# Side-chain recognition between a nanobody and a bacterial four helix bundle protein

The target, a four helix bundle protein from bacteria: MAKFRFQDLLIWQRAVIVGNKLIDISEKLEEIKKFRFAEQLRGAALSVSNNIAEGSGSNSNPDFRRFLNFAHRSIFENANILLVLNLRTLVSDRDLADLLEELDVLARMISNFSKSLK

The starting binder, a nanobody (VHH): EVQLVESGGGVVQPGGSLRLSCAASGFTFKLYNMYWYRQAAGIERELIASIRLNGITKYVDSVKGRFTISRDNSENTMYLQMNSLRAEDTGLYYCASRSGIFLLLGFDDELYWGQGTLVTVSS

Computed backbone of the complex, before any changes:
């Protein structure tokens, strides 16, 4: 089976894992007819892995770093959406804590990976 | 300004109970890990119980089964229920906190401390 080189990046793999957990929440939001919240969360969830994948196609490390910065900023977008959902009691304190911890770890991994590029 | 204020300490007989409270302000409480430390005379301050932002708790063996840590995010307060108290539980009890999501809350990787509350277990 063909395999894209970004699939070997730990940051991409973890972004997909946390992204799928965020998409699971978006599906629960759809079940209770919160369609606009669901759409916003799904888009923010995909944006993290999308930016990592796009950046891996860059011809230069400065350009890759630019996409990694976009991925990092998308983590803050996901954190904001989760906080808003938690304030409206659509995401539990436990789910908020678990997801924010995973996003925080991912943000550190992206930062460290970006610094390791020449 | 981060503030942690302990209360509920006092003098109690062996076998008795006390409930300590730690009121927190100056940070988003539900996103922080919370800790109880104690310091007996002549001994270094030691961690005895912890509660993560997601509610997972841990205890040292000497208090397990007797002490219960809990948190109330709506009250910005952590508690320590101490049952079956022993003379060796005597000491200063400190509340402490640390960010559970270090990068998302900034670069604050420090423990914050309260002033301590004295627990004396004696006949």
């Amino acid at each position: 089976m063909a395999k894209f080189r970004f699939q070997d990046l730990l940051i991409w793999q973890r972004a997909v894992i946390v992204g799928n957990k965020l998409i699971d929440i978006s599906e629960k939001l759809e079940e209770i007819k919160k369609f606009r919240f669901a759409e916003q969360l799904r888009g923010a969830a995909l944006s993290v892995s999308n930016n990592i994948a796009e950046g891996s196609g860059s011809n230069s490390n400065p350009d890759f770093r630019r996409f990694l910065n976009f991925a990092h900023r998308s983590i803050f977008e996901n954190a904001n959406i989760l906080l808003v959902l938690n304030l409206r009691t659509l995401v539990s304190d436990r789910d908020l804590a678990d997801l924010l911890e995973e996003l925080d770890v991912l943000a550190r991994m992206i930062s460290n990976f970006s610094k390791s590029l020449k | 300004e981060v503030q942690l204020v302990e209360s509920g300490g006092g003098v109690v007989q062996p076998g008795g109970s006390l409930r300590l409270s730690c009121a927190a302000s100056g940070f988003t409480f539900k996103l922080y890990n919370m800790y109880w430390y104690r310091q007996a005379a002549g001994i270094e301050r030691e961690l005895i119980a912890s509660i993560r932002l997601n509610g997972i708790t841990k205890y040292v063996d000497s208090v397990k089964g007797r002490f219960t840590i809990s948190r109330d995010n709506s009250e910005n307060t952590m508690y320590l229920q101490m049952n079956s108290l022993r003379a060796e539980d005597t000491g200063l009890y400190y509340c402490a906190s640390r960010s559970g999501i270090f990068l998302l809350l900034g670069f604050d990787d420090e423990l914050y401390w309260g002033q301590g509350t004295l627990v004396t277990v004696s006949s």

The site lay on the target's helices, mainly along the stretch from Asp93 to Arg108. There the acidic side chains of Asp93, Asp98, Glu101 and Asp104 were interspersed with the nonpolar Ala97, Leu100 and Ala107. In the starting design, the binder's CDR1 and CDR2 loops and its framework residue Asn73 met the earlier part of this stretch, while CDR3 covered the later part and reached target Phe76.

All structures and binding outcomes here were computed, not measured in the laboratory. Residues are numbered sequentially along each chain, without an antibody numbering scheme.

## CDR2 and CDR3 along the acidic helix

The first variant carried F102P in CDR3. Binder Phe102 had rested against target Arg108 and formed a backbone hydrogen bond to target Asp104. With this mutation included, the binder was predicted to underperform the starting design, which was retained. The variant could not be placed reliably on the target. Proline lacks both an aromatic ring and a backbone NH, so it may have disturbed either contact in this setting.

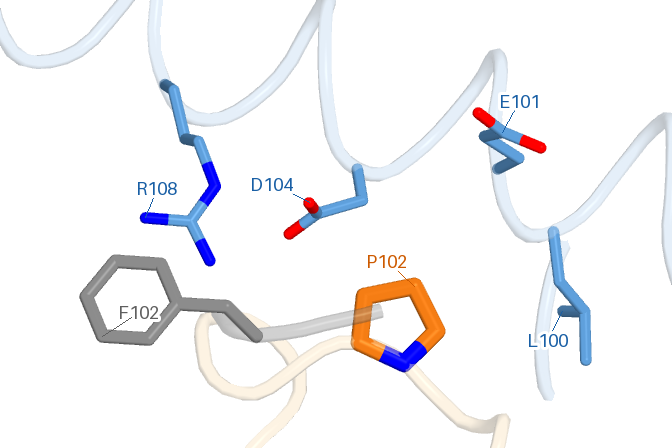
F102P beside target Leu100, Glu101, Asp104 and Arg108, with the old side chain in gray, the new one in orange and target residues in blue. The close-ups each come from a single predicted structure, whose polar contacts are dashed; some don't hold up in repeat predictions, and the text doesn't count them.

In CDR2, N54W replaced an asparagine that hydrogen-bonded to target Asp98. When this mutation was made, the starting design remained the better predicted binder. No dependable arrangement emerged for the new complex. A small amide is a natural partner for a carboxylate, and the bulky indole probably could not offer its NH in the same position.

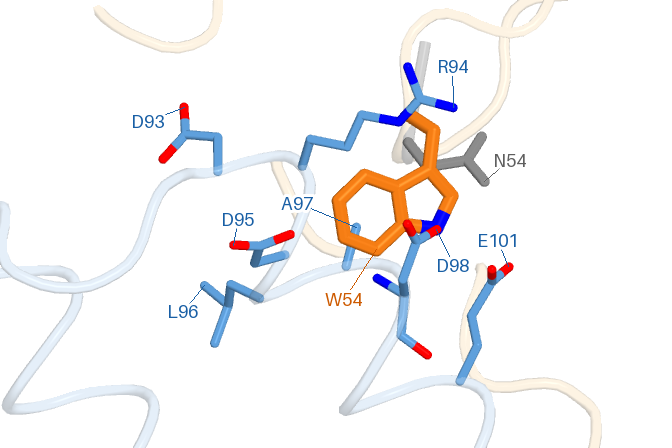
N54W laid onto the earlier design's pose, with target residues Asp93 through Asp98 and Glu101.

G100L added a side chain to CDR3 where binder Gly100 had only grazed target Glu101. Given this mutation, binding was expected to be diminished, and the glycine stayed. The contacts of the new leucine were uncertain. The loop may have needed the backbone freedom of glycine, or there may have been too little room for a branched side chain.

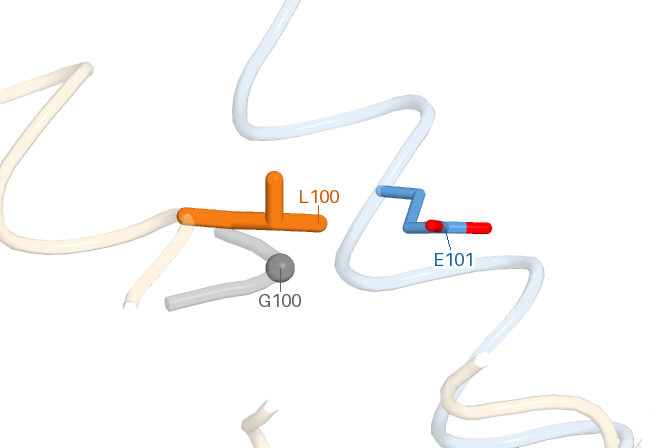
G100L laid onto the earlier design's pose, beside target Glu101.

L53F enlarged a CDR2 leucine that lay against target Ala97 and Glu101. Carrying phenylalanine there, the binder formed a weaker modelled interaction than the starting design, and the mutation was dropped. Its position on the target was poorly defined. A rigid, flat ring plausibly followed the helix surface less well than the branched leucine had.

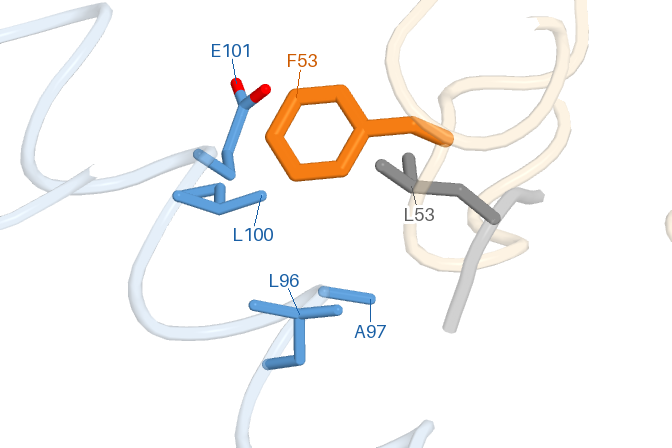
L53F with target Leu96, Ala97, Leu100 and Glu101.

## The patch around target Ala107 and Arg108

The next mutation was L103Y in CDR3. Binder Leu103 had contacted target Ala107 and Arg108, with a backbone hydrogen bond to target Asp104. Relative to the starting design, L103Y made the nanobody a far better predicted binder, and this variant became the best design so far.

Tyr103 preserved those contacts and also reached target His72 and Ser111, packing against both and hydrogen-bonding to both. The likely advantage was a combination of reach and polarity. The ring still supplied a nonpolar surface, while the hydroxyl at its tip could engage polar groups that a leucine side chain cannot bond to.

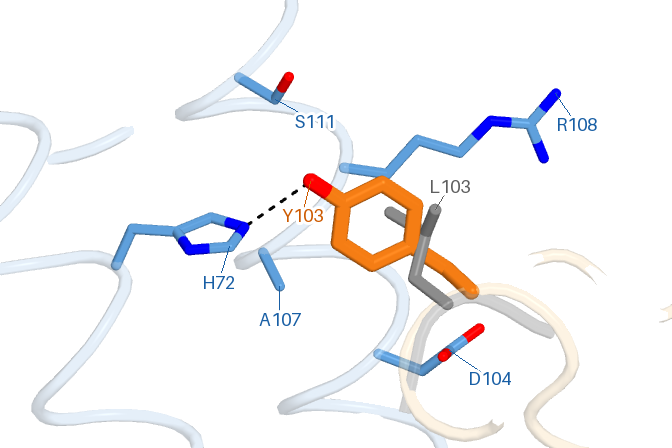
L103Y among target His72, Asp104, Ala107, Arg108 and Ser111.

## The surface from target Asn86 to Asp104

L53F was then tried in the design containing Tyr103, where binder Leu53 still touched target Ala97 and Glu101. With L53F included, the binder was predicted to fall far short of the best design so far. This time the phenylalanine could be located, and it contacted Ala97 but no longer Glu101. The larger side chain thus engaged less of the helix, which suggested that shape mattered more here than hydrophobic bulk.

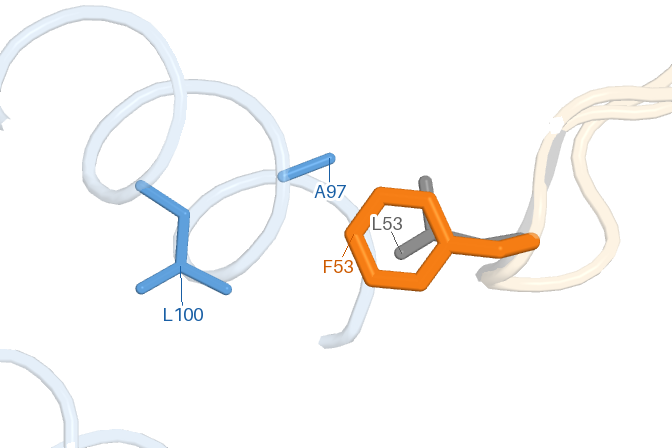
L53F near target Ala97 and Leu100, with the old binder laid onto the new pose.

L53Q exchanged the same leucine, with its contacts to target Ala97 and Glu101, for a polar residue of similar size. Once this mutation was made, the best design so far was by a wide margin the better predicted binder. The variant had no well-defined binding geometry. An amide was probably a poor cover for the methyl group of Ala97, and together the substitutions pointed to a preference for a compact aliphatic side chain.

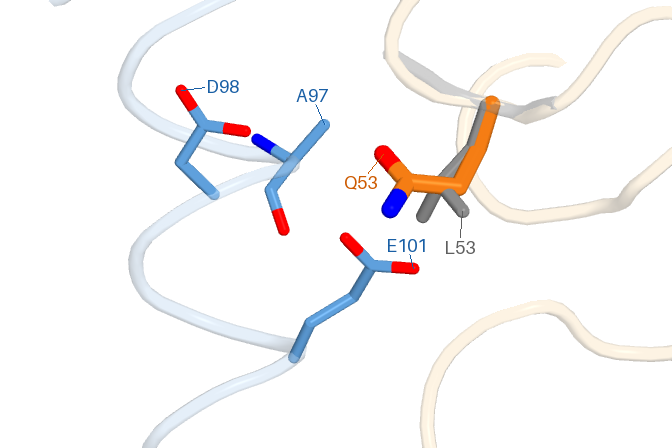
L53Q laid onto the earlier design's pose, with target Ala97, Asp98 and Glu101.

In CDR3, I101Y altered an isoleucine that nestled against target Leu100, Glu101 and Asp104. Given this mutation, the expected binding was greatly diminished. Tyr101 still touched Leu100 and Asp104 but lost Glu101, and elsewhere the hydrogen bond from binder Asn73 to target Asp93 disappeared. That second loss suggested that accommodating the ring had shifted the way the nanobody sat on the helix.

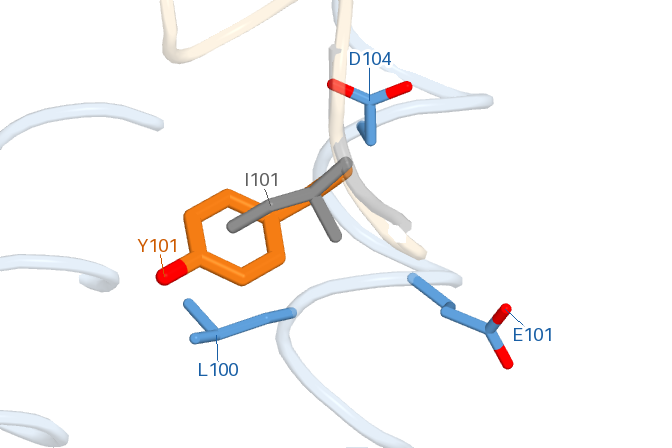
I101Y with target Leu100, Glu101 and Asp104.

K30Y changed a lysine in CDR1. In the best design so far, Lys30 formed a hydrogen bond to target Asn86 and a salt bridge with target Asp93. Carrying tyrosine instead, the binder had a much weaker computed interaction with the target. No trustworthy placement was found. Tyrosine can form hydrogen bonds, but it has neither the positive charge nor the flexibility that presumably let lysine serve both partners.

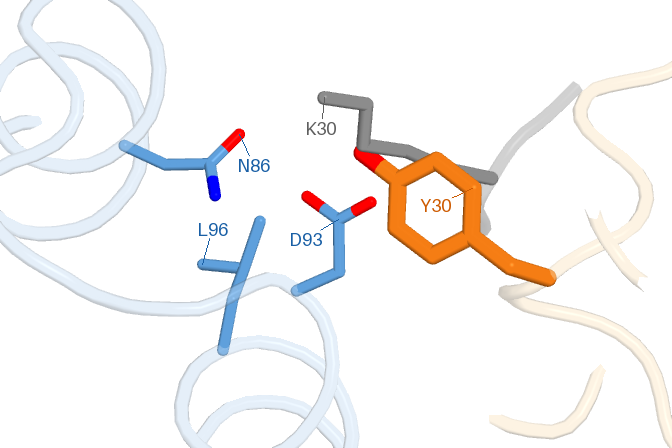
K30Y with target Asn86, Asp93 and Leu96.

I101E returned to the binder isoleucine lying on target Leu100, Glu101 and Asp104. Relative to the best design so far, it made the nanobody a far poorer predicted binder. The new contacts could not be established, but a carboxylate here would have faced a leucine flanked by acidic residues. Charge repulsion and lost nonpolar packing were both likely costs. L103Y was still the only mutation carried forward.

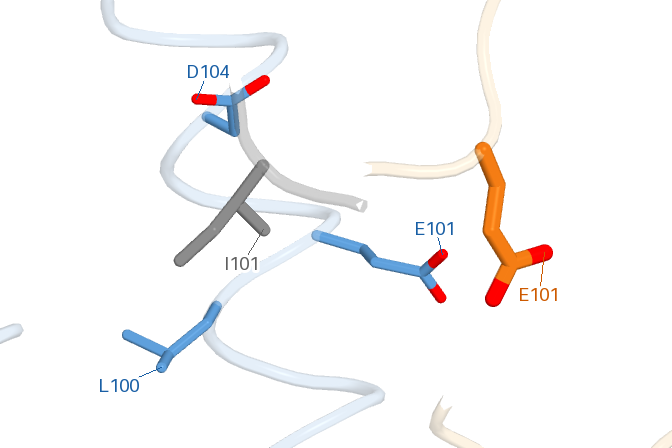
I101E laid onto the earlier design's pose, with target Leu100, Glu101 and Asp104.

## CDR3 at the margin of the interface

F107A removed the ring of binder Phe107, a CDR3 residue that had no persistent contact with the target. With this mutation included, the binder was predicted to outbind the best design so far, and it was carried forward alongside L103Y. Ala107 made no lasting contact either, so the contacts did not explain the gain. An indirect effect on the conformation of the loop was one possibility.

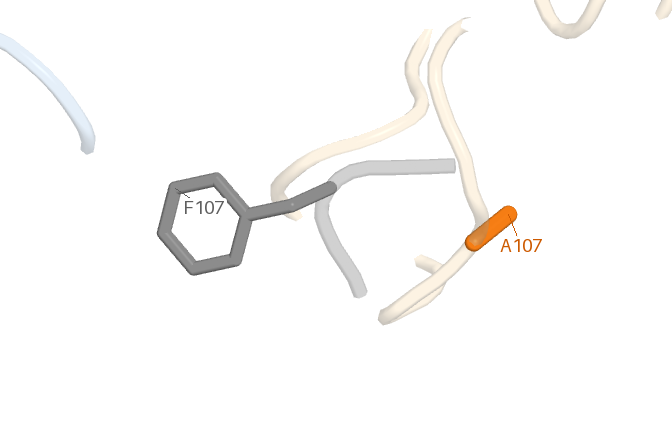
F107A with the old binder laid onto the new pose and no target residue close enough to be drawn.

F102P was next made in the design containing Tyr103 and Ala107. Here binder Phe102 leaned on target Arg108, without the backbone hydrogen bond to target Asp104 that it had formed at the start. When the mutation went in, the best design so far was outperformed in predicted binding, and the proline was kept.

Pro102 only brushed Asp104, so added contact was an unlikely cause. Proline may have steadied a useful loop shape, at little cost once there was no backbone hydrogen bond to lose. That reading would also fit the opposite outcome in the starting design, although no variant showed whether L103Y, F107A or the pair was responsible for the reversal.

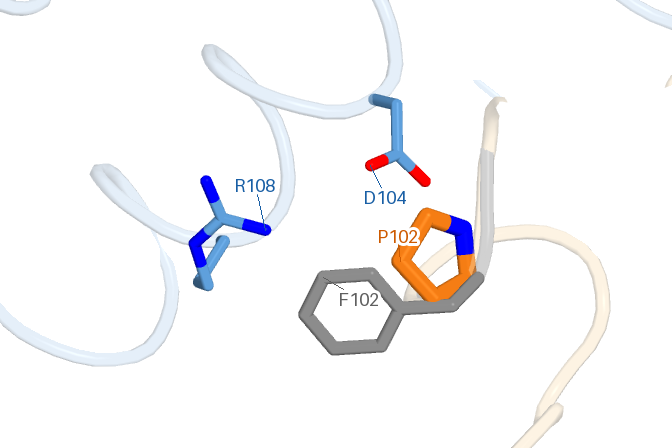
F102P with target Asp104 and Arg108.

## The salt bridges of CDR1 and CDR2

K30E reversed the charge of binder Lys30, the partner of target Asn86 and Asp93. Given this mutation, binding was expected to drop far below that of the best design so far, which now contained Pro102, Tyr103 and Ala107. The variant found no convincing position on the target. Glutamate would probably have been repelled by Asp93, and this result, taken with K30Y, argued for a positive charge at this end of the site.

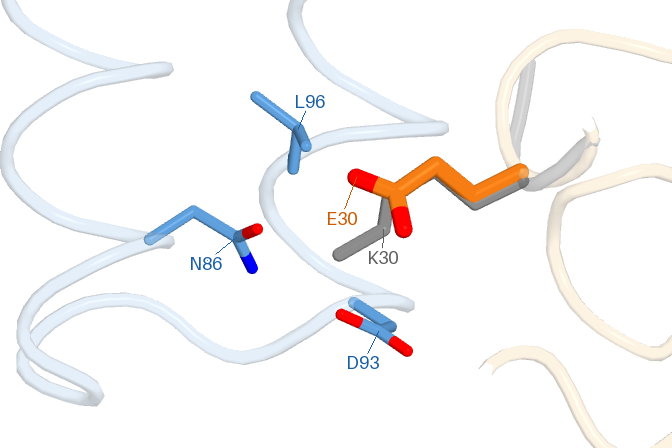
K30E laid onto the earlier design's pose, with target Asn86, Asp93 and Leu96.

R52S shortened a CDR2 arginine that formed a salt bridge with target Glu101. Carrying serine, the binder formed a far weaker modelled interaction than the best design so far. The geometry of the complex was left uncertain. Serine is neutral and was probably too short to reach the carboxylate, making loss of the ion pair the simplest explanation.

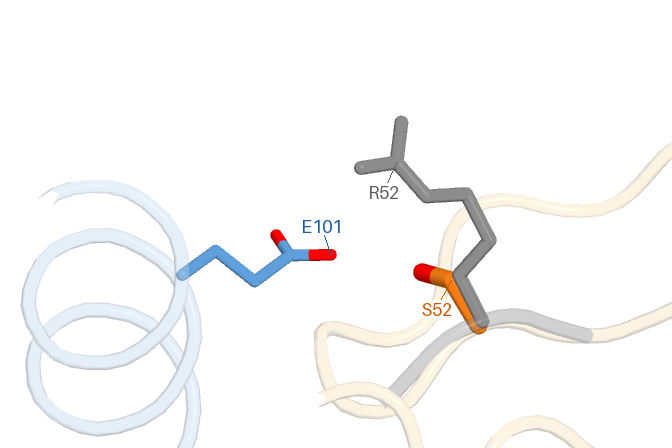
R52S laid onto the earlier design's pose, beside target Glu101.

## CDR3 around target Phe76 and Asp104

L104Y replaced binder Leu104, which sat against target Phe76, Leu103 and Asp104 and made a backbone hydrogen bond to that aspartate. Relative to the best design so far, the mutation made the nanobody a much poorer predicted binder. The tyrosine could not be assigned reliable contacts. This largely nonpolar recess may have been too tight for the ring, or may have offered its hydroxyl no partner.

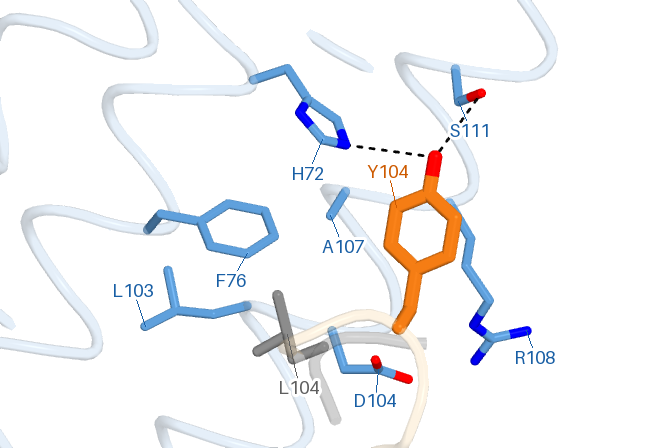
L104Y with target His72, Phe76, Leu103, Asp104, Ala107, Arg108 and Ser111.

L104N put a small polar residue in place of the same leucine, next to target Phe76, Leu103 and Asp104. With this change made, the best design so far remained much the stronger binder in the prediction. Again no clear binding mode emerged. Asparagine branches much as leucine does, so excess bulk was an unlikely cause. More probably, its amide gave up favorable contact with water and gained little from the hydrophobic side chains around it.

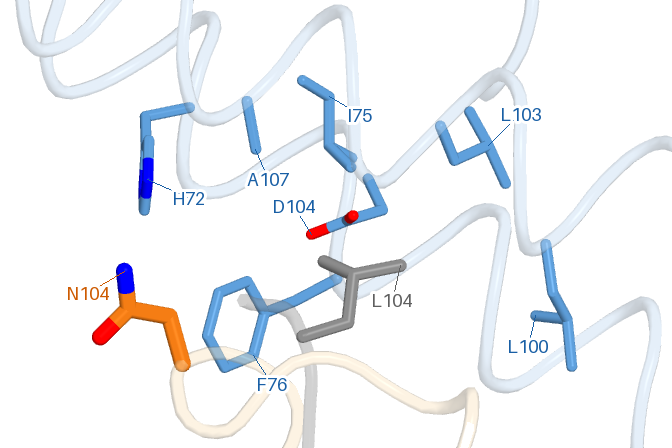
L104N with target His72, Ile75, Phe76, Leu100, Leu103, Asp104 and Ala107.

P102E substituted glutamate for the binder proline that lightly touched target Asp104. When this mutation was introduced, the best design so far was still the better predicted binder, and the proline stayed. Glu102 made only glancing contact with target Asp104 and Arg108 and formed no salt bridge with the arginine. The loop had presumably lost the restraint of proline and acquired a negative charge near Asp104, with little in return.

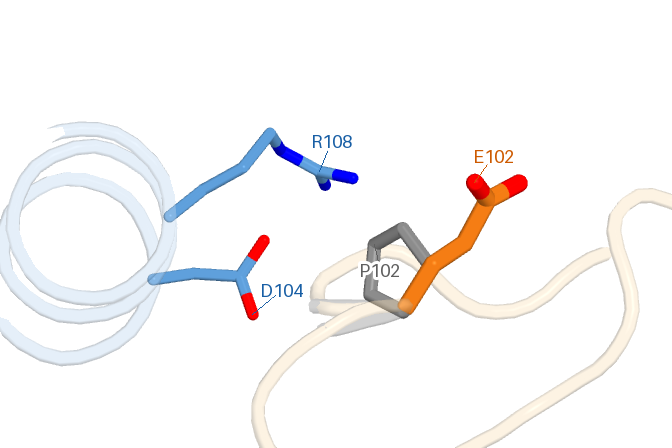
P102E with target Asp104 and Arg108.

## The interface as a whole

The best design overall combined F102P, L103Y and F107A, and was predicted to bind far better than the starting design. Its interface was modelled with confidence.

Its sequence: EVQLVESGGGVVQPGGSLRLSCAASGFTFKLYNMYWYRQAAGIERELIASIRLNGITKYVDSVKGRFTISRDNSENTMYLQMNSLRAEDTGLYYCASRSGIPYLLGADDELYWGQGTLVTVSS

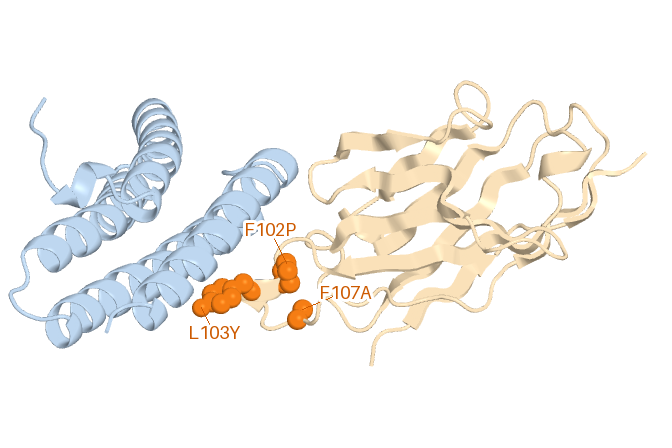
The whole final complex, with the target in pale blue, the binder in pale orange and the side chains changed by F102P, L103Y and F107A as orange spheres.

The predictions favored a binder that met the target's acidic residues with positive charges and hydrogen bond donors. Binder Lys30 paired with target Asp93 and Asn86, binder Arg52 with target Glu101, and binder Asn54 with target Asp98. Framework Asn73 also bonded to target Asp93, although it was never varied.

Between these polar contacts, the predictions favored branched aliphatic side chains: binder Leu53 over target Ala97, binder Ile101 over target Leu100, and binder Leu104 against target Phe76 and Leu103. Binder position 103 was best served by tyrosine, an aromatic residue with a polar tip. In the final complex it lay against target His72, Ala107, Arg108 and Ser111 and kept its hydrogen bond to His72, though not the one to Ser111. Backbone hydrogen bonds from binder positions 103 and 104 tied the loop to target Asp104.

Elsewhere in CDR3, the preferred residues made little or no contact: Gly100, Ala107 and, once Tyr103 and Ala107 were present, Pro102. The changes that the predictions disfavored in the binder were loss of positive charge at 30 or 52, aromatic bulk at 53, 54, 101 or 104, polar replacements for the leucines at 53 and 104, leucine at 100, and glutamate at 101 or 102 beside the target's own acidic residues.